Sequence changes in a nanobody against a cupin domain-containing protein

Target, a cupin domain-containing protein: MHITRLADAKPFDPPGHRGVGPVRLQGGETAPTEGITVALSHYLPGGQAEMAPQPAETVYVVVAGELVVISEGTEETLRLYDSAHFTAGTLRQVTNRTQLPASILVIRPTGG

Starting nanobody, numbered sequentially along its chain: EVQLVESGGGLVQAGGSLRLSCVASGIKIRYSYLAWYRQPPGNERDWVATIFHTTTLYADSVKGRFTVSRDNAKNTLYLQMNSLEPEDTATYYCWDELDSIWGQGTLVTVSS

The predicted pose of the binder on its target:
Amino acid sequence: MHITRLADAKPFDPPGHRGVGPVRLQGGETAPTEGITVALSHYLPGGQAEMAPQPAETVYVVVAGELVVISEGTEETLRLYDSAHFTAGTLRQVTNRTQLPASILVIRPTGG
Amino acid sequence: EVQLVESGGGLVQAGGSLRLSCVASGIKIRYSYLAWYRQPPGNERDWVATIFHTTTLYADSVKGRFTVSRDNAKNTLYLQMNSLEPEDTATYYCWDELDSIWGQGTLVTVSS
């Protein structure tokens, strides 16, 4: 069992994001995993991830607030515990259109 | 210490070819999703190509001309660039999303 305490989770700065503060919960050098990675992404009001392809199969789970996801010509508002699945290469945009912070878990495989 | 180091940039005439390399140390690239980005002069970084396991994804502007690959034994990511155009002029960066690391970049100049 490996525990990552949130206070120790490493922040990172992915390209194509503004007003978004993600931290790595599991995966990468400090918390190596065999097949699963987990990040926690916080979106400020007006925060956005631009329309971009997912590098791998991806699942989002909303854990606070709400976020608008645009993908494949469809726009959906995801609220607490709503989830979305994307195949590798699927384009998506994410926007926090509210006046409150919002947060998602981002779940992806490793290459191993 | 985790590092990504690009090489192989240079001056080339339109229609020519270059092969870029990105050598990683302190991590195993086998477990990550790796990408090439480019920054044209005076512009933002644009996504070029992604490799994860056996899956490759390309921006429309480079599809059919560029090929991303990796050699896990050499811990090296490659970008083969064919049929180069002046619009391909940029600084090319490798990116490891899982470990949130950029390389320092290598300049490609395509003359008309």
């Amino acid at each position: 069992m490996h525990i990552t305490r949130l206070a120790d989770a490493k922040p990172f700065d992915p390209p194509g994001h503004r007003g978004v503060g993600p931290v790595r919960l599991q995966g990468g050098e400090t918390a190596p995993t065999e097949g699963i990675t987990v990040a926690l992404s916080h979106y400020l009001p007006g925060g956005q991830a631009e329309m971009a392809p997912q590098p791998a199969e991806t699942v989002y789970v909303v854990v606070a607030g709400e976020l608008v996801v645009i993908s494949e010509g469809t726009e959906e508002t995801l609220r607490l515990y709503d989830s979305a699945h994307f195949t590798a290469g699927t384009l998506r945009q994410v926007t926090n259109r509210t006046q409150l912070p919002a947060s998602i878990l981002v779940i992806r495989p490793t290459g191993g | 210490e985790v590092q990504l180091v690009e090489s192989g940039g240079g001056l080339v005439q339109a229609g020519g070819s270059l092969r870029l390399s990105c050598v990683a140390s302190g991590i195993k690239i086998r477990y990550s999703y790796l990408a090439w980005y480019r920054q044209p002069p005076g512009n933002e970084r644009d996504w070029v190509a992604t490799i994860f396991h056996t899956t490759t994804l390309y921006a429309d502007s480079v599809k059919g001309r560029f090929t991303v690959s990796r050699d896990n034994a050499k811990n090296t990511l490659y970008l083969q660039m064919n049929s180069l155009e002046p619009e391909d002029t940029a600084t090319y960066y490798c990116w490891d999303e899982l470990d949130s690391i950029w390389g320092q970049g290598t300049l490609v100049t395509v003359s008309s």

All structures and effects on binding described here are computed predictions, not experimental observations.

1. With the starting nanobody as the template, what does W95V do in CDR3? The mutant ranks far lower and is set aside. Trp95 rests against the target's Pro14 and Pro15, whereas with valine the nanobody cannot be placed reliably. Aromatic rings stack well on prolines, and valine is probably too small to cover this pair.

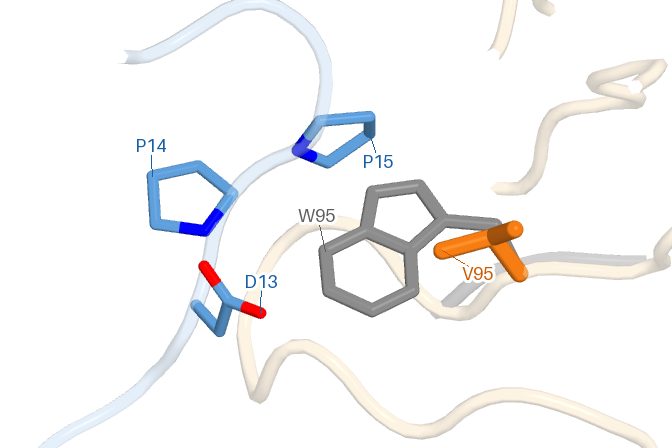
W95V is shown with the old side chain in gray, the new one in orange and target Asp13, Pro14 and Pro15 in blue. Each close-up shows one of several predicted models, with close polar atoms joined by dashes; the text follows the consensus of the predictions, so the two can differ.

2. How does F52I in CDR2 compare with the template? It is predicted to impair binding and is not kept. Phe52 lies across target Ala56, Pro109, Thr110 and Gly111, while the mutant's contacts are uncertain. Isoleucine is also hydrophobic, so the loss may reflect the missing breadth of the ring.

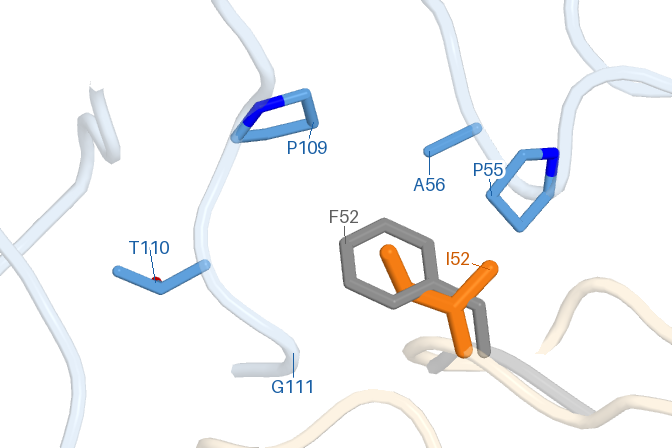
F52I is shown beside target Ala56, Pro109, Thr110 and Gly111.

3. What follows from L98D in CDR3? The mutant is a poorer predicted binder, so the template stands. Leu98 sits against target Arg24 and Thr37. Aspartate could in principle pair with the arginine, but no dependable arrangement emerges, suggesting that leucine's nonpolar contact suits this spot better than a charge.

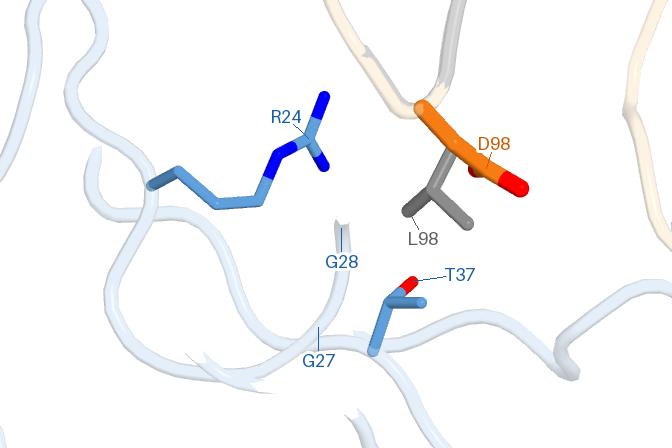
L98D appears with target Arg24, Gly27, Gly28 and Thr37.

4. What is the effect of T50A in CDR2? The change is predicted to be harmful and is dropped. Thr50 meets target Pro55, and the alanine mutant has no well-defined position on the target. Trimming the side chain to a methyl group may leave a gap beside the proline.

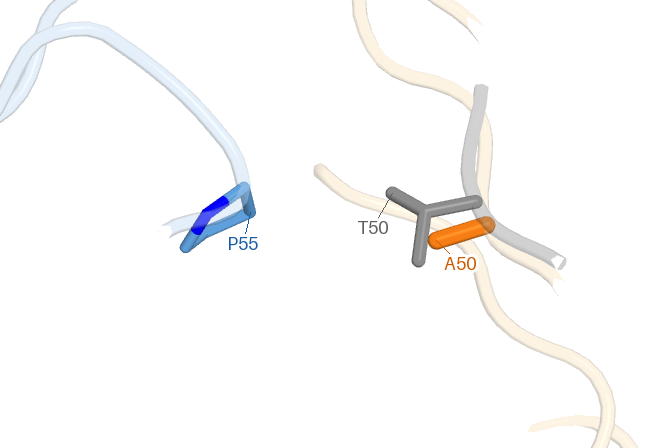
T50A is drawn next to target Pro55.

5. Where does the CDR3 mutant L98A rank? It ranks far lower than the template, which keeps its leucine. Alanine lacks the branched end with which Leu98 can reach target Arg24 and Thr37, and the resulting complex is too uncertain to read. Together with L98D, this points to a need for nonpolar bulk.

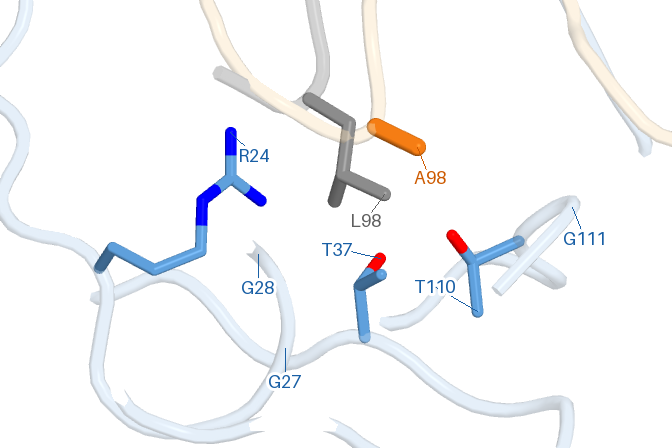
L98A is shown among target Arg24, Gly28, Thr37 and Thr110.

6. What happens with Y33P in CDR1? The modelled interface improves, and this mutant becomes the template. Tyr33 touches target Pro55 and Arg108, while Pro33 keeps only the contact with Pro55. Proline may relieve crowding, or its restricted backbone may hold the loop in a suitable shape. Either could outweigh a lost contact.

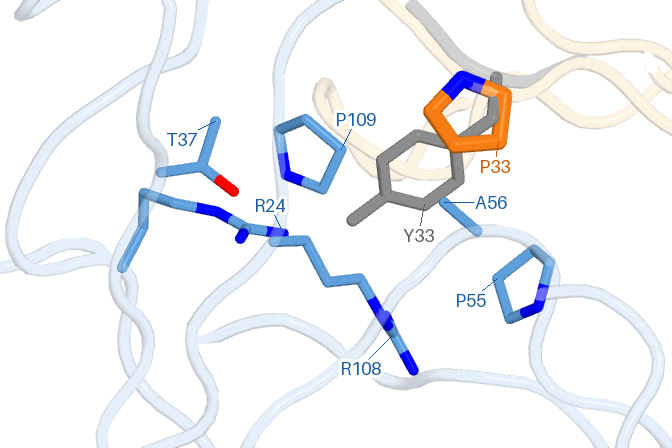
Y33P appears with target Pro55, Ala56, Arg108 and Pro109.

7. How does the template, now carrying Pro33, respond to R30I in CDR1? The change is predicted to be helpful and is carried forward. Arg30 only grazes target Gly111 and Gly112, and Ile30 likewise just brushes Gly111. The clearer shifts are nearby: binder Tyr31 gains a backbone hydrogen bond to target Thr110 and settles against Gly111, while binder Phe52 leaves Gly111 and binder His53 loses its hydrogen bond to the Thr110 backbone. The benefit is plausibly indirect, through the way CDR1 meets the target's tail.

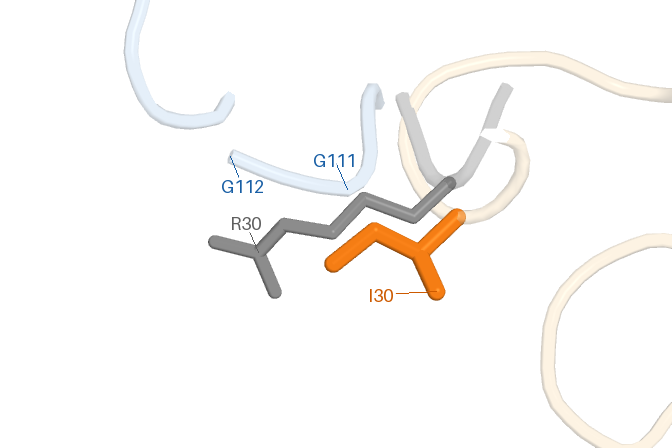
R30I is shown near target Gly111 and Gly112.

8. With Ile30 in place, what does the reversal P33Y do? The mutant is a much poorer predicted binder, and Pro33 stays. Whereas proline meets only target Pro55, tyrosine also reaches Ala56 and Arg108 and hydrogen-bonds to the Pro109 backbone. Binder Phe52 and His53 regain their earlier contacts too. However, binder Thr50 and Glu97 come away from target Pro55, and binder Leu98 from target Gly28. The large ring seems to make its own contacts at the expense of others.

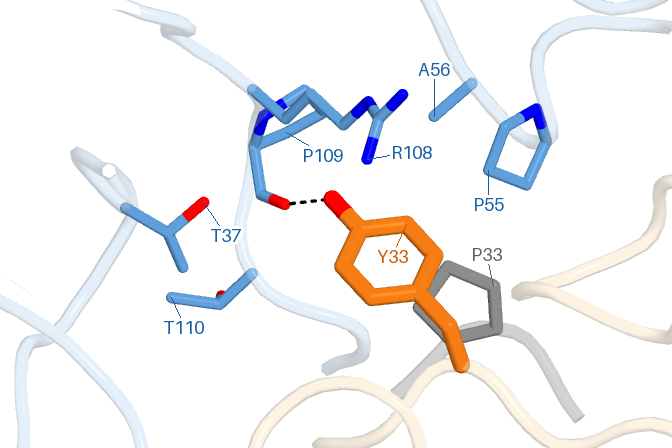
P33Y is drawn with target Pro55, Ala56, Arg108 and Pro109.

9. What does L98D do on the template with Ile30 and Pro33? The modelled interface deteriorates sharply, so leucine is retained. Here Leu98 makes a backbone hydrogen bond to target Arg24 and fits against Gly28 and Thr37, while the aspartate mutant again cannot be positioned with confidence. A carboxylate is costly to remove from water, which may make it a poor substitute.

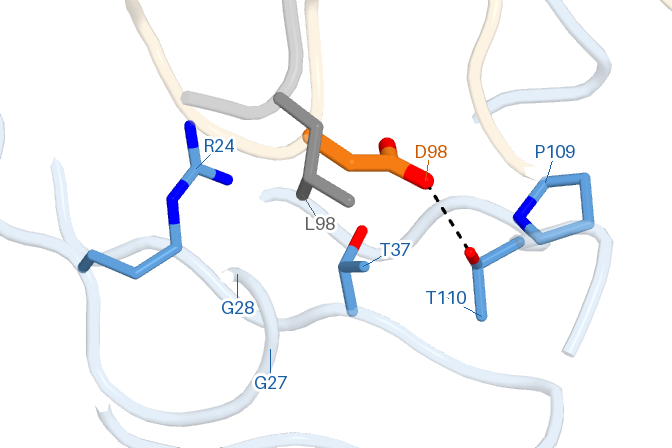
L98D is shown with target Arg24, Gly28, Thr37 and Pro109.

10. How does I30L in CDR1 fare? It is predicted to be harmless but brings no clear gain, so the template keeps Ile30. Isoleucine skims target Gly111, and leucine makes similarly faint contact with Gly111 and Gly112. At so peripheral a position, the branching of the side chain apparently matters little.

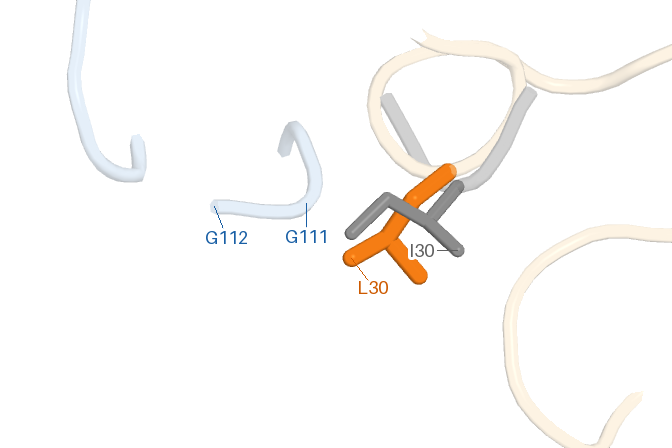
I30L appears beside target Gly111 and Gly112.

11. What comes of T50I in CDR2? This mutant ranks far lower and is discarded. Isoleucine touches target Pro55 just as threonine does. Elsewhere, binder Phe52 gains contact with target Gly111 and binder Glu97 gains a backbone hydrogen bond to target Arg24, but binder Glu44 comes close to target Glu50. Repulsion between these acids may contribute, as may the added bulk or lost hydroxyl in the nanobody.

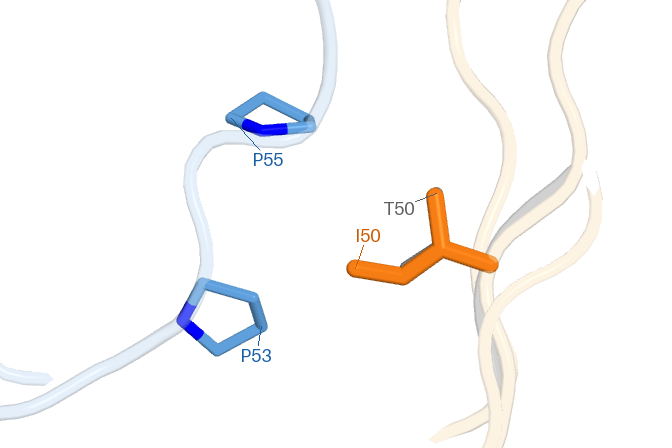
T50I is shown with target Pro53 and Pro55.

12. What does L57A in CDR2 do to the complex? It is predicted to impair binding severely, leaving the template unchanged. Leu57 leans on target Gly89, and with alanine no trustworthy placement is found. Glycine leaves its backbone open to a neighboring side chain, and alanine is probably too short to cover it.

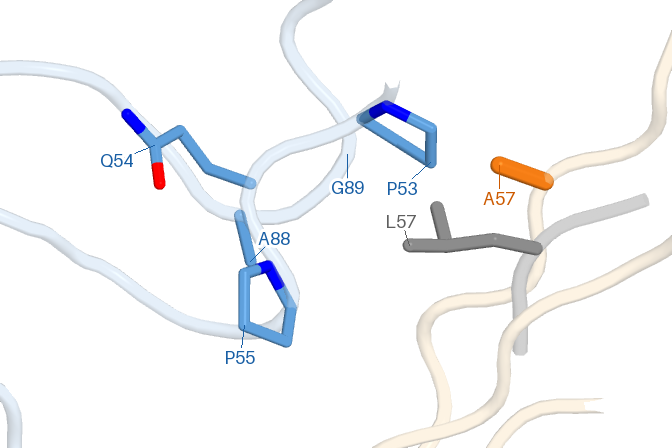
L57A is drawn near target Pro53, Gln54, Ala88 and Gly89.

13. How does T55A, also in CDR2, compare with the template? The change is predicted to be very harmful and is not adopted. Binder Thr55 makes only glancing contact with target Ala88, and alanine makes no lasting contact at all. So small a difference does not explain so large a drop.

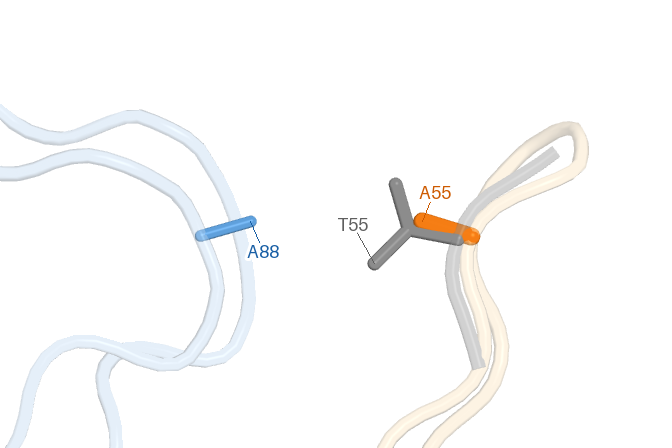
T55A appears next to target Ala88.

14. What is the result of F52L in CDR2? The mutant is a far poorer predicted binder, and phenylalanine remains. In the template, Phe52 spans target Ala56, Pro109 and Thr110, but the leucine complex is too doubtful to describe. Since neither leucine nor isoleucine replaces it, the flat aromatic shape probably matters beyond hydrophobicity.

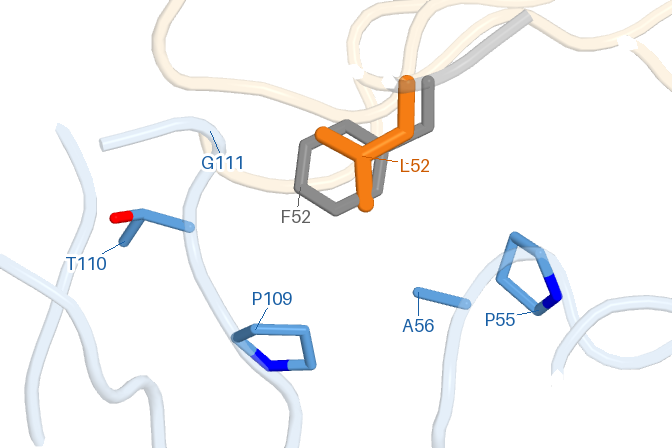
F52L is shown among target Pro55, Ala56, Pro109 and Thr110.

15. What happens when L57R puts a long, charged side chain in CDR2? The modelled interface deteriorates greatly, and the change is dropped. Leucine's contact with target Gly89 gives way to a complex with no reliable geometry. Arginine has the reach that alanine lacks, so this position seems to need a suitable nonpolar shape as well as length.

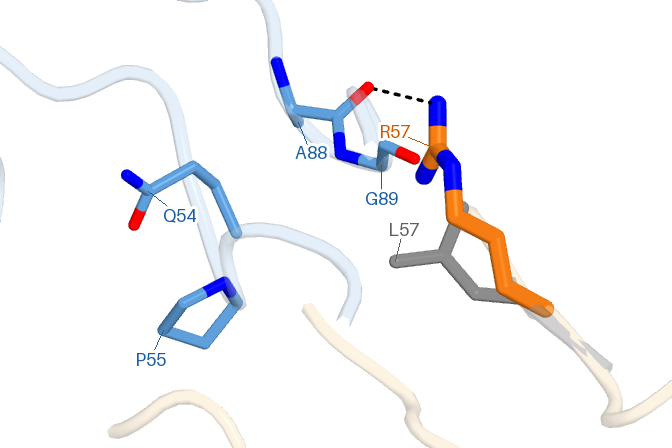
L57R is drawn with target Gln54, Pro55, Ala88 and Gly89.

16. What does Y31R do in CDR1? It is predicted to improve binding and joins Ile30 and Pro33 in the template. Tyr31 makes a backbone hydrogen bond to target Thr110 and lies against Gly111. Arg31 keeps the Thr110 bond, pairs backbone to backbone with Gly111 and hydrogen-bonds to the backbone of target Gly27, although binder Leu98 loses touch with target Gly28. A slimmer, more flexible side chain may fit more easily beside the target's tail.

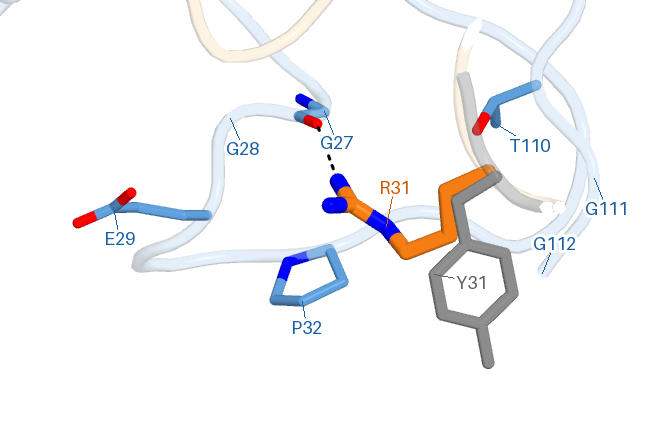
Y31R appears with target Gly27, Gly28, Thr110 and Gly111.

17. How does T50I fare now that the template carries Arg31? It ranks lower, so Thr50 stays. Both residues contact target Pro55, and the mutant adds a contact from binder Arg31 to target Gly112 and a backbone hydrogen bond from binder Glu97 to target Arg24. These gains do not explain the decline. No new approach of like charges appears this time, which makes a poorer fit of isoleucine itself the likelier common cause.

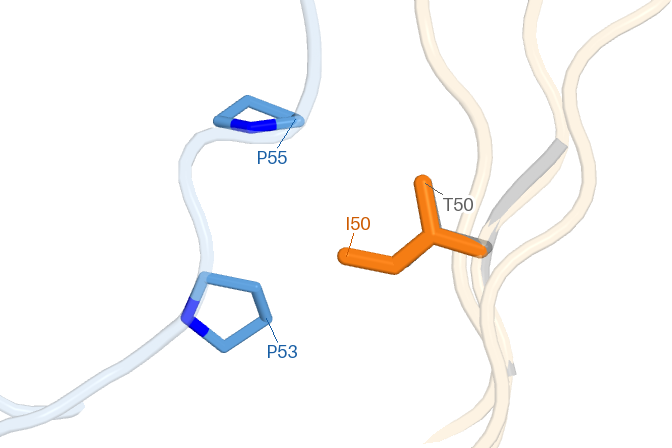
T50I is drawn beside target Pro53 and Pro55.

18. What does L57A do on this same template? The change is predicted to be strongly harmful, and leucine is kept. Firm contact between Leu57 and target Gly89 fades to a light touch with alanine, while binder Thr55 closes against target Ala88. That new contact apparently cannot make up for the missing leucine.

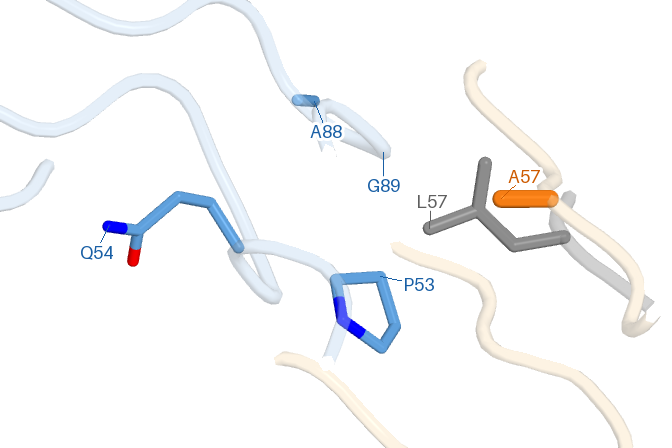
L57A is shown with target Pro53, Gln54, Ala88 and Gly89.

19. Where does the CDR1 mutant R31M rank? It ranks about level with the template, which retains Arg31. Methionine keeps the backbone hydrogen bond to target Thr110 and rests against Gly111, but lacks arginine's hydrogen bonds to Gly27 and Gly111. Meanwhile, binder Leu98 regains target Gly28. Neither the positive charge nor the Gly27 bond therefore seems essential, and the long, flexible shape common to both residues may count for more.

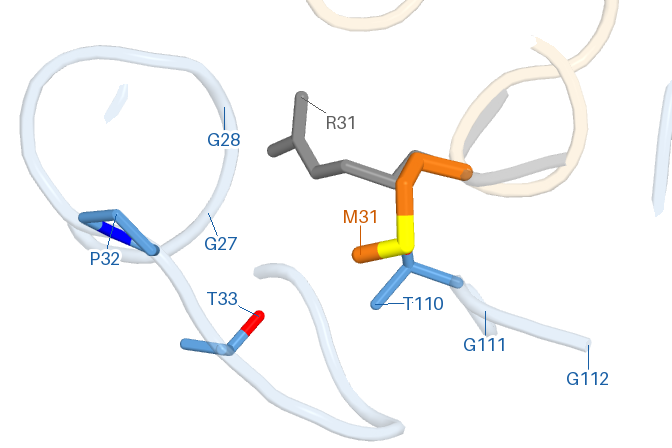
R31M appears among target Gly27, Gly28, Thr110 and Gly111.

The best design overall is the mutant from question 16, which carries R30I, Y31R and Y33P, all in CDR1. It ranks far higher than the starting nanobody, and its interface is predicted with confidence.

Its sequence: EVQLVESGGGLVQAGGSLRLSCVASGIKIIRSPLAWYRQPPGNERDWVATIFHTTTLYADSVKGRFTVSRDNAKNTLYLQMNSLEPEDTATYYCWDELDSIWGQGTLVTVSS

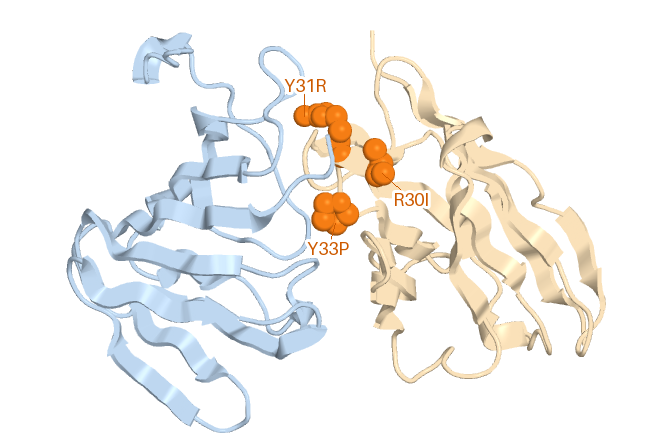
The final complex is shown with the target in pale blue, the binder in pale orange and the side chains changed by R30I, Y31R and Y33P as orange spheres.

Against this target, the predictions favor well-fitted nonpolar side chains on a surface rich in proline and glycine. Aromatic rings are preferred at binder Trp95, over target Pro14 and Pro15, and at binder Phe52, across target Ala56, Pro109 and Thr110. Leucine is preferred at binder position 57, on target Gly89, and at position 98, by target Arg24 and Thr37. Binder Thr50 suits target Pro55 better than the smaller alanine or the larger isoleucine, and binder Thr55 is favored over alanine despite its marginal contact.

In CDR1, the predictions favor proline over tyrosine at position 33, a flexible arginine or methionine at 31 with a backbone hydrogen bond to target Thr110, and isoleucine or leucine at 30. The modelled interface also includes a salt bridge from binder Glu97 to target Arg108, along with framework contacts from Tyr37 and Trp102 to target Pro15 and from Trp47 to target Pro53, though no mutant tests their importance.

The changes to avoid, on these predictions, are replacing Phe52 or Trp95 with an aliphatic residue, shortening or charging Leu57 or Leu98, resizing Thr50, trimming Thr55 and restoring Tyr33, whose extra contacts come with losses elsewhere in the interface.